# Redesigning a nanobody against a type II secretion protein, mutation by mutation

The target is a type II secretion system protein from *Pseudomonas*, possibly only one domain of it. The type II system exports folded proteins across the bacterial outer membrane.

Target sequence: MFFLPGMLKAREDSKLSTAITQLQKDFPGAIARQVSRTNTCSTTTITAAKLKERGLPDLTVWNTAWTVDAVTSNQVTISYTIDSTDTNAAADLATALNQSNNIVKNSATATGNTKVTVAYRCN

The binder is a nanobody of 117 residues, numbered here sequentially along the chain.

Starting nanobody: QVQLQESGGGLVQPGGSLRLSCAASGSTSSIHYMGWYRQAPGKQRELVAAILDNGFIVYADSVKGRFTISRDNAKNTVYLQMNSLKPEDTAVYYCTAREDLSEKDYWGQGTQVTVSS

Structure prediction before any mutation:
Amino acid sequence: MFFLPGMLKAREDSKLSTAITQLQKDFPGAIARQVSRTNTCSTTTITAAKLKERGLPDLTVWNTAWTVDAVTSNQVTISYTIDSTDTNAAADLATALNQSNNIVKNSATATGNTKVTVAYRCN
Amino acid sequence: QVQLQESGGGLVQPGGSLRLSCAASGSTSSIHYMGWYRQAPGKQRELVAAILDNGFIVYADSVKGRFTISRDNAKNTVYLQMNSLKPEDTAVYYCTAREDLSEKDYWGQGTQVTVSS
């Protein structure tokens, strides 16, 4: 299979679109299911391993790690790593996420072009 | 390996203030997040506040508006300014740090905060 420059960009755009869907819908869904099973939101009940049991993928769309960073009684913070040739990928992902009602308002934050951190309510 | 050293705990009256400090040393270049947990007798340890390498800050609802976390990256030190202290804030406060892309936390030894008249 030949990969022309336009095909490589289209593949990166597709990965970004998939990451947006995962972070806007799949992550909050998995968190909600985990909270429903345990009736609590805490560092012992919300872990990456438990959220993967609730259906989240093992890796990001770039085949890199995602982590559960901080968990309070009402909020879960996720970091989602990026390995993209699109130098705007992290900024575009954060911008798209900050338009979602499924995250803590304006909580999506890019770190250079390698990571987006976002917070979810766990009610 | 990361080593964490807390300071600034003590006894204070309700309505008073304390400032906790936690200095990180060792292999600190990969620290993704630093924060504070607390544990009162007979209770589970709970997150109080955390600050990530990108500046994102998280607070427990019970301390929001009263506590302020900040970080001095040059010194690898995190601070917790605790204002309007209440008896329910009485606990051992632990500094924690987590390396990037890790689920493993480093812990300090803890500093006692007691709010009592």

Both the structures and the rankings below come from computation: models built each interface and scored it, and nothing was measured in a lab.

## The site

The modelled site is mostly β-strand, rich in threonine, with two charged landmarks: Asp69 and Lys115. All three binder loops reach it. In CDR1, His32 hydrogen-bonded to the target's Asp69, Ser79 and Lys115, and Tyr33 packed on Asp69. In CDR2, Leu52 lay on Thr117, Asp53 formed a salt bridge with Lys115, Asn54 bonded to Thr111 and Thr117, and Phe56 packed on Ser107 and Ala119. In CDR3, Arg98 bonded to the backbone of Val68 and Asp69, Asp100 formed a second salt bridge with Lys115, and Leu101 packed on Thr81. Framework residues Tyr37, Leu47 and Asp61 touched the edges.

Each variant below is compared with the current lead, which at first is the starting nanobody.

## H32N

This mutation swapped CDR1's His32, which both bonded to and packed on the target's Asp69 and Lys115, for asparagine. The variant ranked worse, so histidine stayed. The model gave Asn32 no reliable placement. Asparagine is polar but smaller and has no ring, which may have cost packing.

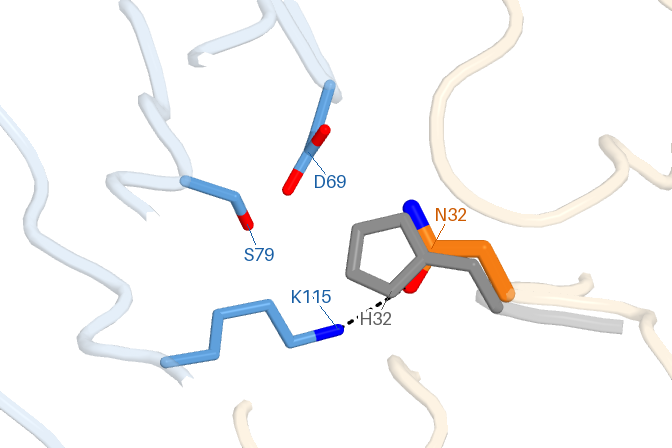
H32N in close-up, with the old side chain in gray, the new one in orange and the target's Asp69, Ser79 and Lys115 in blue. In every panel, a dashed line is a polar contact in that particular model; the description keeps to bonds found in a majority of the models.

## H32Y/L101D/E103D

Here His32 became tyrosine, while in CDR3 Leu101, which packed on the target's Thr81, became aspartate, and Glu103, in only light contact with Ala48 and Val68, became the shorter aspartate. The predicted effect was strongly negative, and the lead was unchanged. None of the new side chains was placed with confidence, so the contacts cannot say which mutation did the harm.

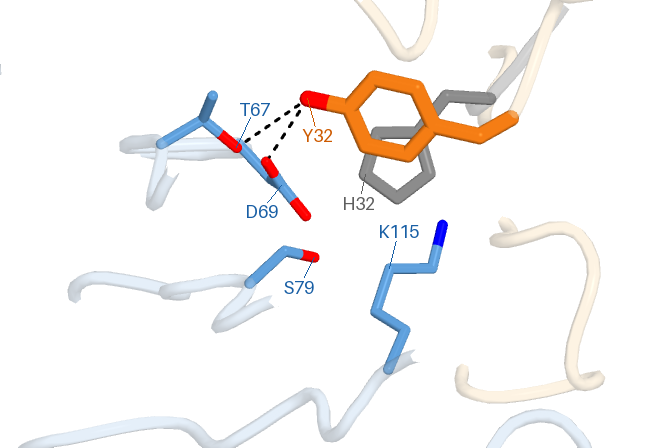
H32Y in close-up, with the target's Thr67, Asp69, Ser79 and Lys115.

## N54L

Asn54 sits in CDR2, where it packed on the target's Thr109 and hydrogen-bonded to Thr111 and Thr117. Leucine is similar in size but nonpolar. This single mutation ranked far worse and was dropped. Leu54 had no dependable pose, but its side chain cannot hydrogen-bond, a likely handicap beside threonines.

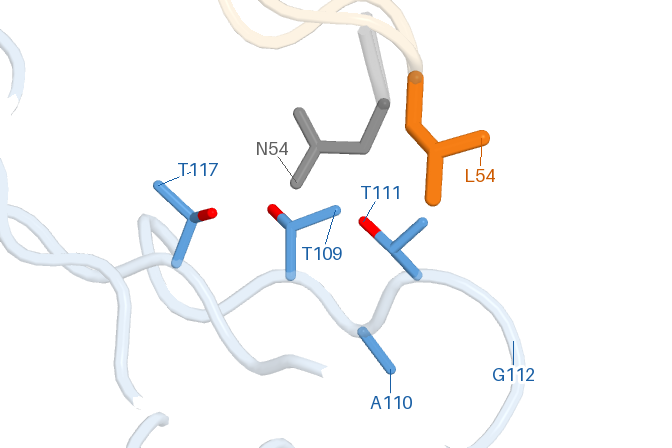
N54L laid onto the earlier design's pose, near the target's Thr109, Thr111 and Thr117.

## F56I/R98Y/L101N

Three contacts changed at once: CDR2's Phe56, packed on the target's Ser107 and Ala119; CDR3's Arg98, bonded to the backbone of Val68 and Asp69; and Leu101, packed on Thr81. The variant fell far below the lead, which carried on unchanged. With no trustworthy positions for the new residues, the blame cannot be divided. One plausible factor is that tyrosine offers fewer hydrogen bonds than arginine.

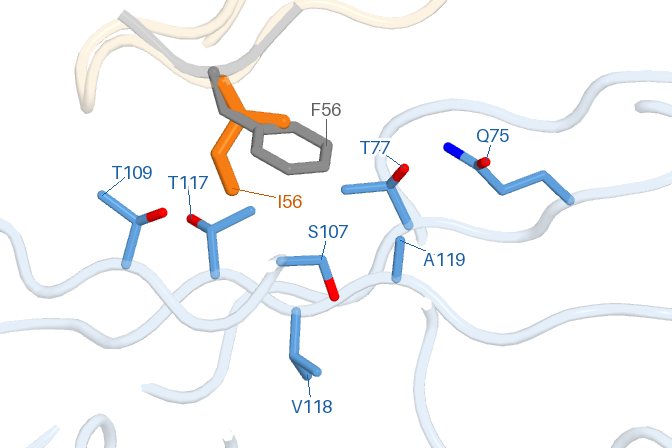
F56I laid onto the earlier design's pose, near the target's Ser107, Thr117 and Ala119.

## L52I/Y59I/R98K

In CDR2, Leu52 packed on the target's Thr117 and Tyr59 made slight contact with Thr72; both became isoleucine. Arg98, with its bonds to the target's backbone, became lysine. The combination ranked worse, though not drastically, and was not kept. The model was unsure of all three replacements. Lysine keeps arginine's positive charge but has less capacity for hydrogen bonds, which may have contributed.

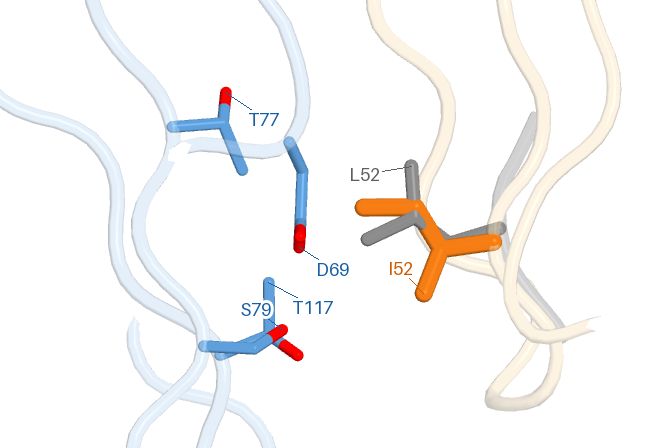
L52I in close-up, with the target's Asp69, Thr77, Ser79 and Thr117.

## L52W/D53Y/R98H

Leu52 was exchanged for the much larger tryptophan, Asp53 for tyrosine and Arg98 for histidine. Before the change, Asp53 held the target's Lys115 in a salt bridge, while Leu52 and Arg98 touched Thr117 and the Val68–Asp69 backbone. The predicted effect was negative by a wide margin, leaving the lead in place. No new contact could be read with confidence, but uncharged Tyr53 cannot form a salt bridge with Lys115, a probable part of the loss.

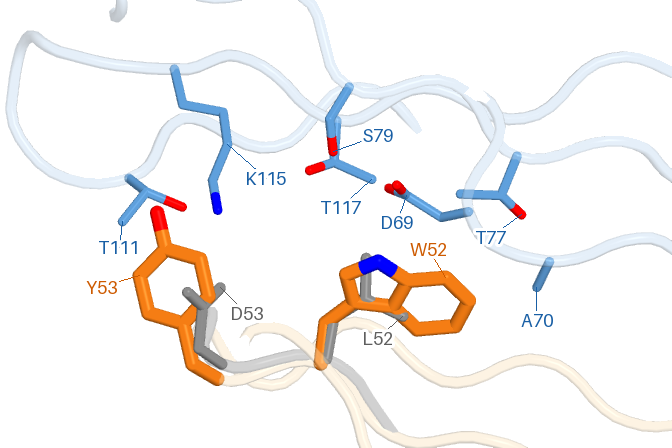
L52W and D53Y laid onto the earlier design's pose, near the target's Asp69, Lys115 and Thr117.

## L52F/D53N/N54L

Three neighbours in CDR2 changed together. Leu52, on the target's Thr117, became phenylalanine; Asp53, paired with Lys115, became its neutral counterpart asparagine; and Asn54, bonded to Thr111 and Thr117, became leucine. This variant also ranked far worse, and none of it was carried forward. The new loop had no confident placement. N54L had already ranked far worse alone, so it may account for much of the drop, with the lost charge at position 53 a possible second cause.

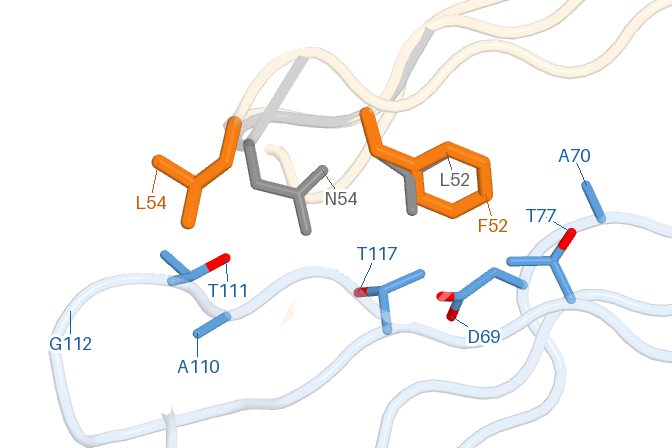
L52F and N54L laid onto the earlier design's pose, near the target's Asp69, Thr111 and Thr117.

## D53M

This variant tested position 53 by itself, replacing the aspartate that bridged to the target's Lys115 with methionine, a longer, uncharged residue. It ranked far lower than the lead, and aspartate was retained. Met53 had no clear pose. Losing a negative charge opposite a lysine is the simplest explanation.

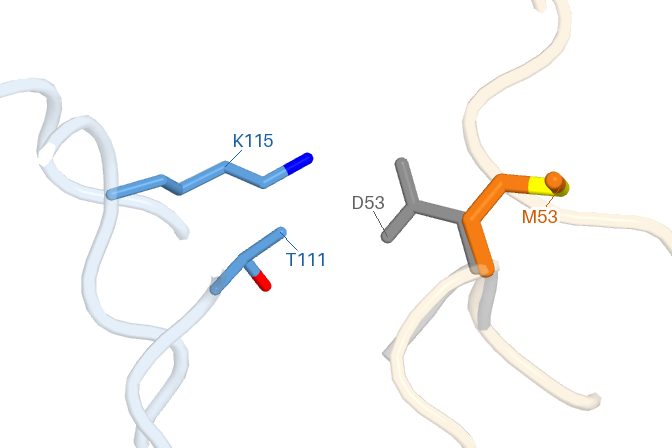
D53M laid onto the earlier design's pose, near the target's Thr111 and Lys115.

## H32Y/D53E/L101D

Glutamate at position 53 kept the negative charge facing the target's Lys115 but lengthened the side chain. Alongside it, His32, with its contacts to Asp69, Ser79 and Lys115, became tyrosine, and Leu101, on Thr81, became aspartate. The predicted effect was strongly negative, so the lead held. The replacements were not confidently positioned, and the contacts do not show whether the longer acid was at fault.

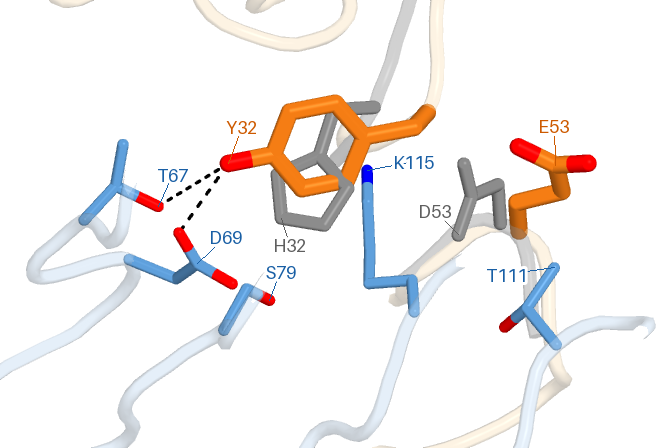
H32Y and D53E in close-up, with the target's Asp69, Ser79, Thr111 and Lys115.

## H32Y/F56W/Y59S

This set paired H32Y with two CDR2 mutations. Phe56, packed on the target's Ser107 and Ala119, became the bulkier tryptophan, and Tyr59, lightly touching Thr72, became the small, polar serine. The result ranked far worse, and the lead did not change. The model settled on no clear pose for the new residues. Tryptophan is aromatic, as phenylalanine is, so its extra size may have been a problem, though the other two mutations confuse the reading.

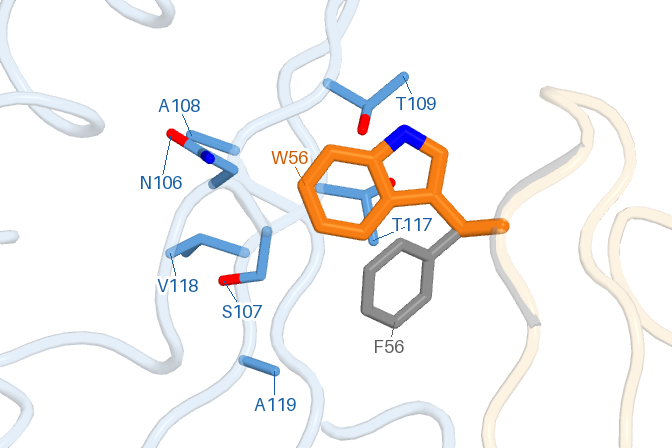
F56W laid onto the earlier design's pose, near the target's Ser107, Thr117 and Ala119.

## N54G/F56R/L101D

Asn54 lost its side chain altogether by becoming glycine, Phe56 gave way to charged arginine, and Leu101 became aspartate. In the lead, these residues touched the target's Thr109, Thr111 and Thr117, then Ser107 and Ala119, then Thr81. The variant ranked far below the lead and was set aside. Its contacts could not be modelled reliably. Glycine has no side chain to hydrogen-bond with the threonines, a reasonable partial explanation.

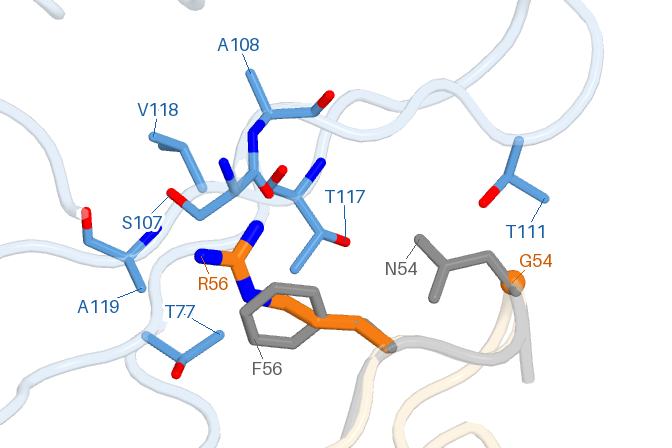
N54G and F56R laid onto the earlier design's pose, near the target's Ser107, Thr111 and Thr117.

## N54S/R98K/D100E

These were conservative swaps: asparagine to the shorter serine at position 54, arginine to lysine at 98, and aspartate to the longer glutamate at 100, where the acid bridged to the target's Lys115. Asn54 had bonded to Thr111 and Thr117, and Arg98 to the backbone of Val68 and Asp69. Even so, the predicted effect was strongly negative, and the lead stood. No new pose was certain. Serine's shorter reach and lysine's reduced hydrogen bonding may both have mattered.

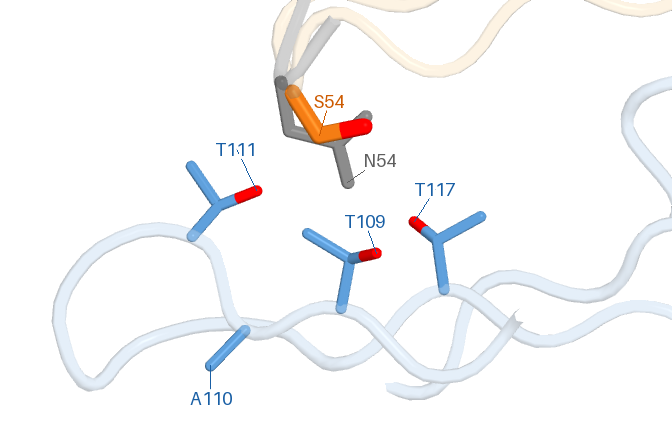
N54S in close-up, with the target's Thr109, Ala110, Thr111 and Thr117.

## D100E/L101G/K104E

All three mutations fell in CDR3. Asp100 bridged to the target's Lys115, Leu101 packed on Thr81, and Lys104 had no steady contact with the target. They became glutamate, glycine and glutamate. This variant ranked better and became the current lead, carrying all three mutations forward.

Glu100 kept the salt bridge with Lys115, while Gly101 only grazed Thr67. Elsewhere, Phe56 gained packing on Thr117 and Val58 on Ala70, while Leu47 lost its contact with Thr72. The added CDR2 packing may have outweighed the lost leucine contact, but the three mutations cannot be credited separately.

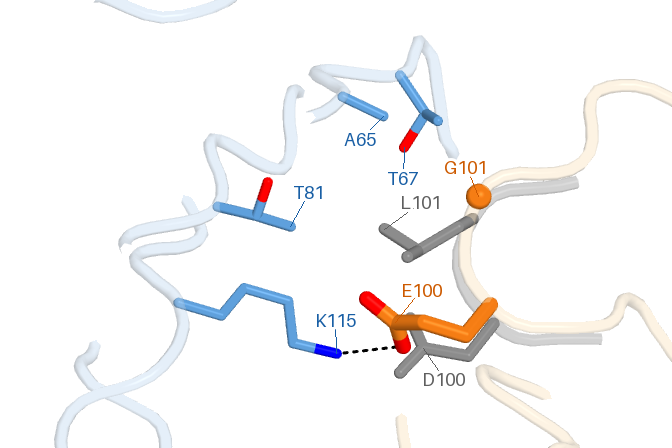
D100E and L101G in close-up, with the target's Ala65, Thr67, Thr81 and Lys115.

## Y33I

In the new lead, CDR1's Tyr33 packed on the target's Asp69 and hydrogen-bonded to its backbone. Isoleucine is smaller, nonpolar and not aromatic. This single mutation ranked far better, making Ile33 part of the current lead.

Ile33 still packed on Asp69, but the hydrogen bond was gone. His32 also lost its packing on Asp69 and its bonds to Asp69 and Ser79, while Leu52 gained packing on Asp69. On balance the contact list shrank, so it does not explain the size of the gain. A compact nonpolar cluster of Ile33 and Leu52 is one possible reason.

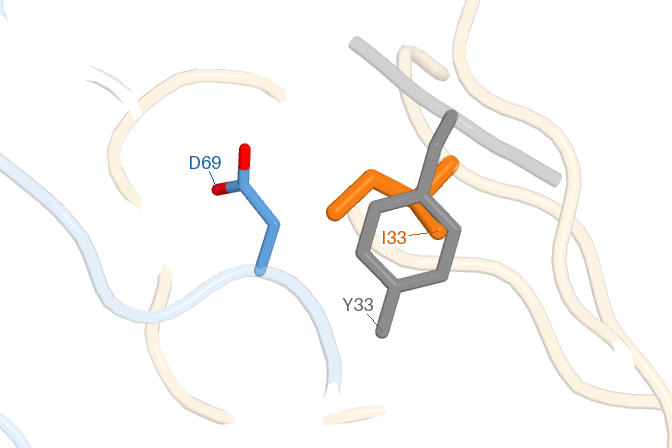
Y33I in close-up, with the target's Asp69.

## I33K/N54H/V58L

Ile33, now packed on the target's Asp69, was changed to lysine, whose positive charge might seem suited to an aspartate. Asn54, bonded to Thr111 and Thr117, became histidine, and Val58, on Ala70, became the larger leucine. The variant ranked far worse, and the lead kept all three original residues. The model placed none of the newcomers confidently, so whether Lys33 ever met Asp69 is unknown.

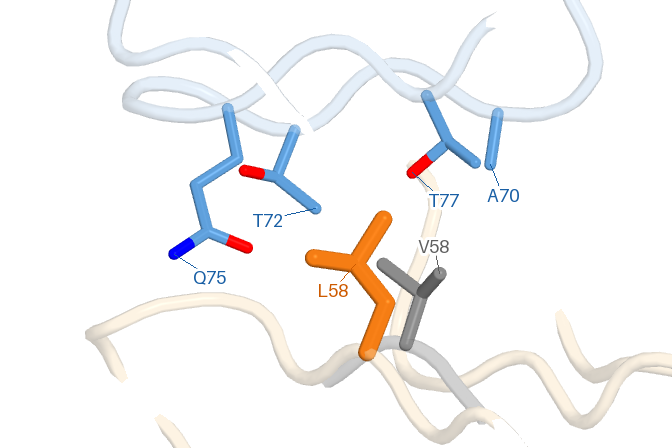
V58L in close-up, with the target's Ala70, Thr72, Gln75 and Thr77.

## I33V/A50G/L52V

Each of these mutations trimmed a nonpolar side chain. Ile33 and Leu52 both packed on the target's Asp69, and Ala50 lightly touched Ala70. The predicted effect was strongly negative, so the lead was kept.

This time the contacts were readable. Val33 still packed on Asp69, but Val52 only skimmed Asp69 and Thr117, and Gly50 had no steady contact. His32 regained hydrogen bonds to Asp69 and Lys115, which did not rescue the ranking. The loss of nonpolar bulk, especially at position 52, is a likely cause.

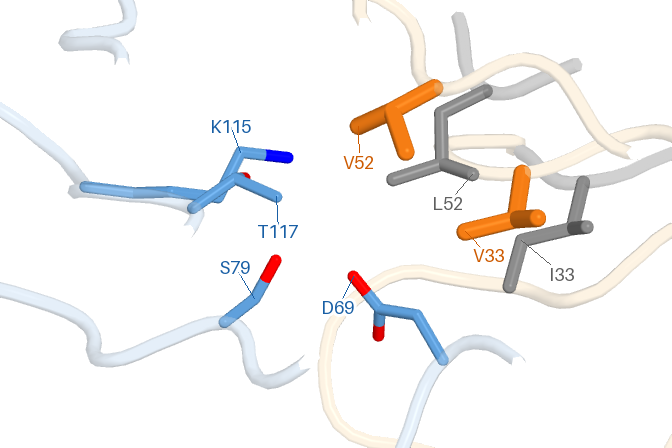
I33V and L52V in close-up, with the target's Asp69, Ser79, Lys115 and Thr117.

## F56Y/V58L/Y59G

Phe56, by now packed on the target's Thr77, Ser107 and Thr117, gained a hydroxyl by becoming tyrosine. Val58, on Ala70, became leucine, and Tyr59, near Thr72, became glycine. The variant ranked far worse and was not adopted. Its new contacts were not modelled with confidence, and the three effects cannot be separated.

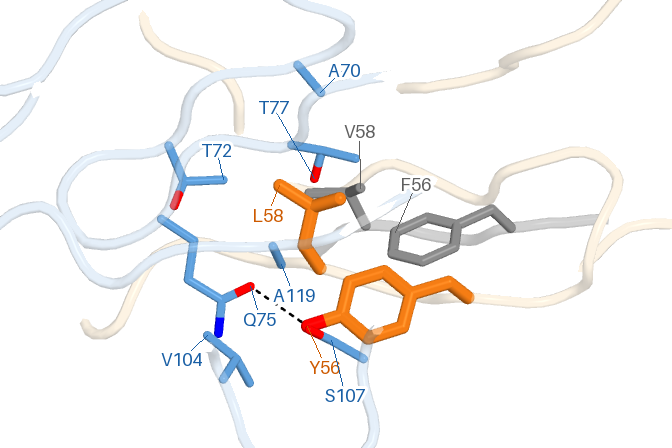
F56Y and V58L in close-up, with the target's Ala70, Thr72, Thr77 and Ser107.

## The overall best

The best-ranked design was the Y33I variant, which differs from the starting nanobody by Y33I/D100E/L101G/K104E. It ranked far better than the start, with moderate confidence in its modelled interface.

Final nanobody: QVQLQESGGGLVQPGGSLRLSCAASGSTSSIHIMGWYRQAPGKQRELVAAILDNGFIVYADSVKGRFTISRDNAKNTVYLQMNSLKPEDTAVYYCTAREEGSEEDYWGQGTQVTVSS

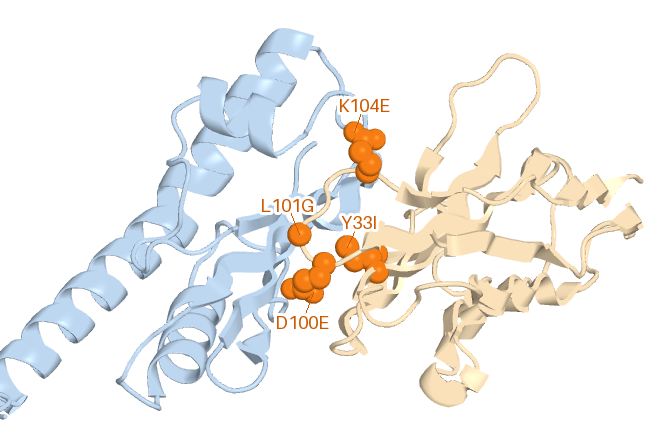
The whole final complex, with the target in pale blue, the binder in pale orange and the side chains that differ from the start as orange spheres.

## What this target wants from a binder

The predictions favor a compact, nonpolar residue at position 33, against the target's Asp69. Isoleucine clearly outranked tyrosine, while lysine and valine appeared only in losing combinations. Leucine at 52 looks like a good partner: isoleucine, valine, phenylalanine and tryptophan all ranked lower there, though never alone.

Opposite Lys115, they favor an acid, specifically aspartate at 53. Methionine failed to match it alone, and glutamate did no better in company. At 100, glutamate appeared in both a better and a far worse combination, so its own effect is open.

Beside Thr111 and Thr117, asparagine at 54 is the side chain to keep. Leucine ranked far worse by itself, and glycine, serine and histidine fared badly in combinations. Phenylalanine at 56, valine at 58 and arginine at 98 also outranked every set that replaced them, which supports keeping an aromatic, a modest nonpolar residue and a strong hydrogen-bonder there, with less certainty.

Position 32 is subtler. Replacing histidine lowered the ranking, yet the best design gave up several of its contacts. At 101, glycine was tolerated within a winning set, while every set with aspartate or asparagine lost.

The mutations to avoid, then, are those that remove the charge facing Lys115, put a nonpolar side chain among the threonines, or alter several CDR2 contacts together. More contacts did not always mean a better predicted rank.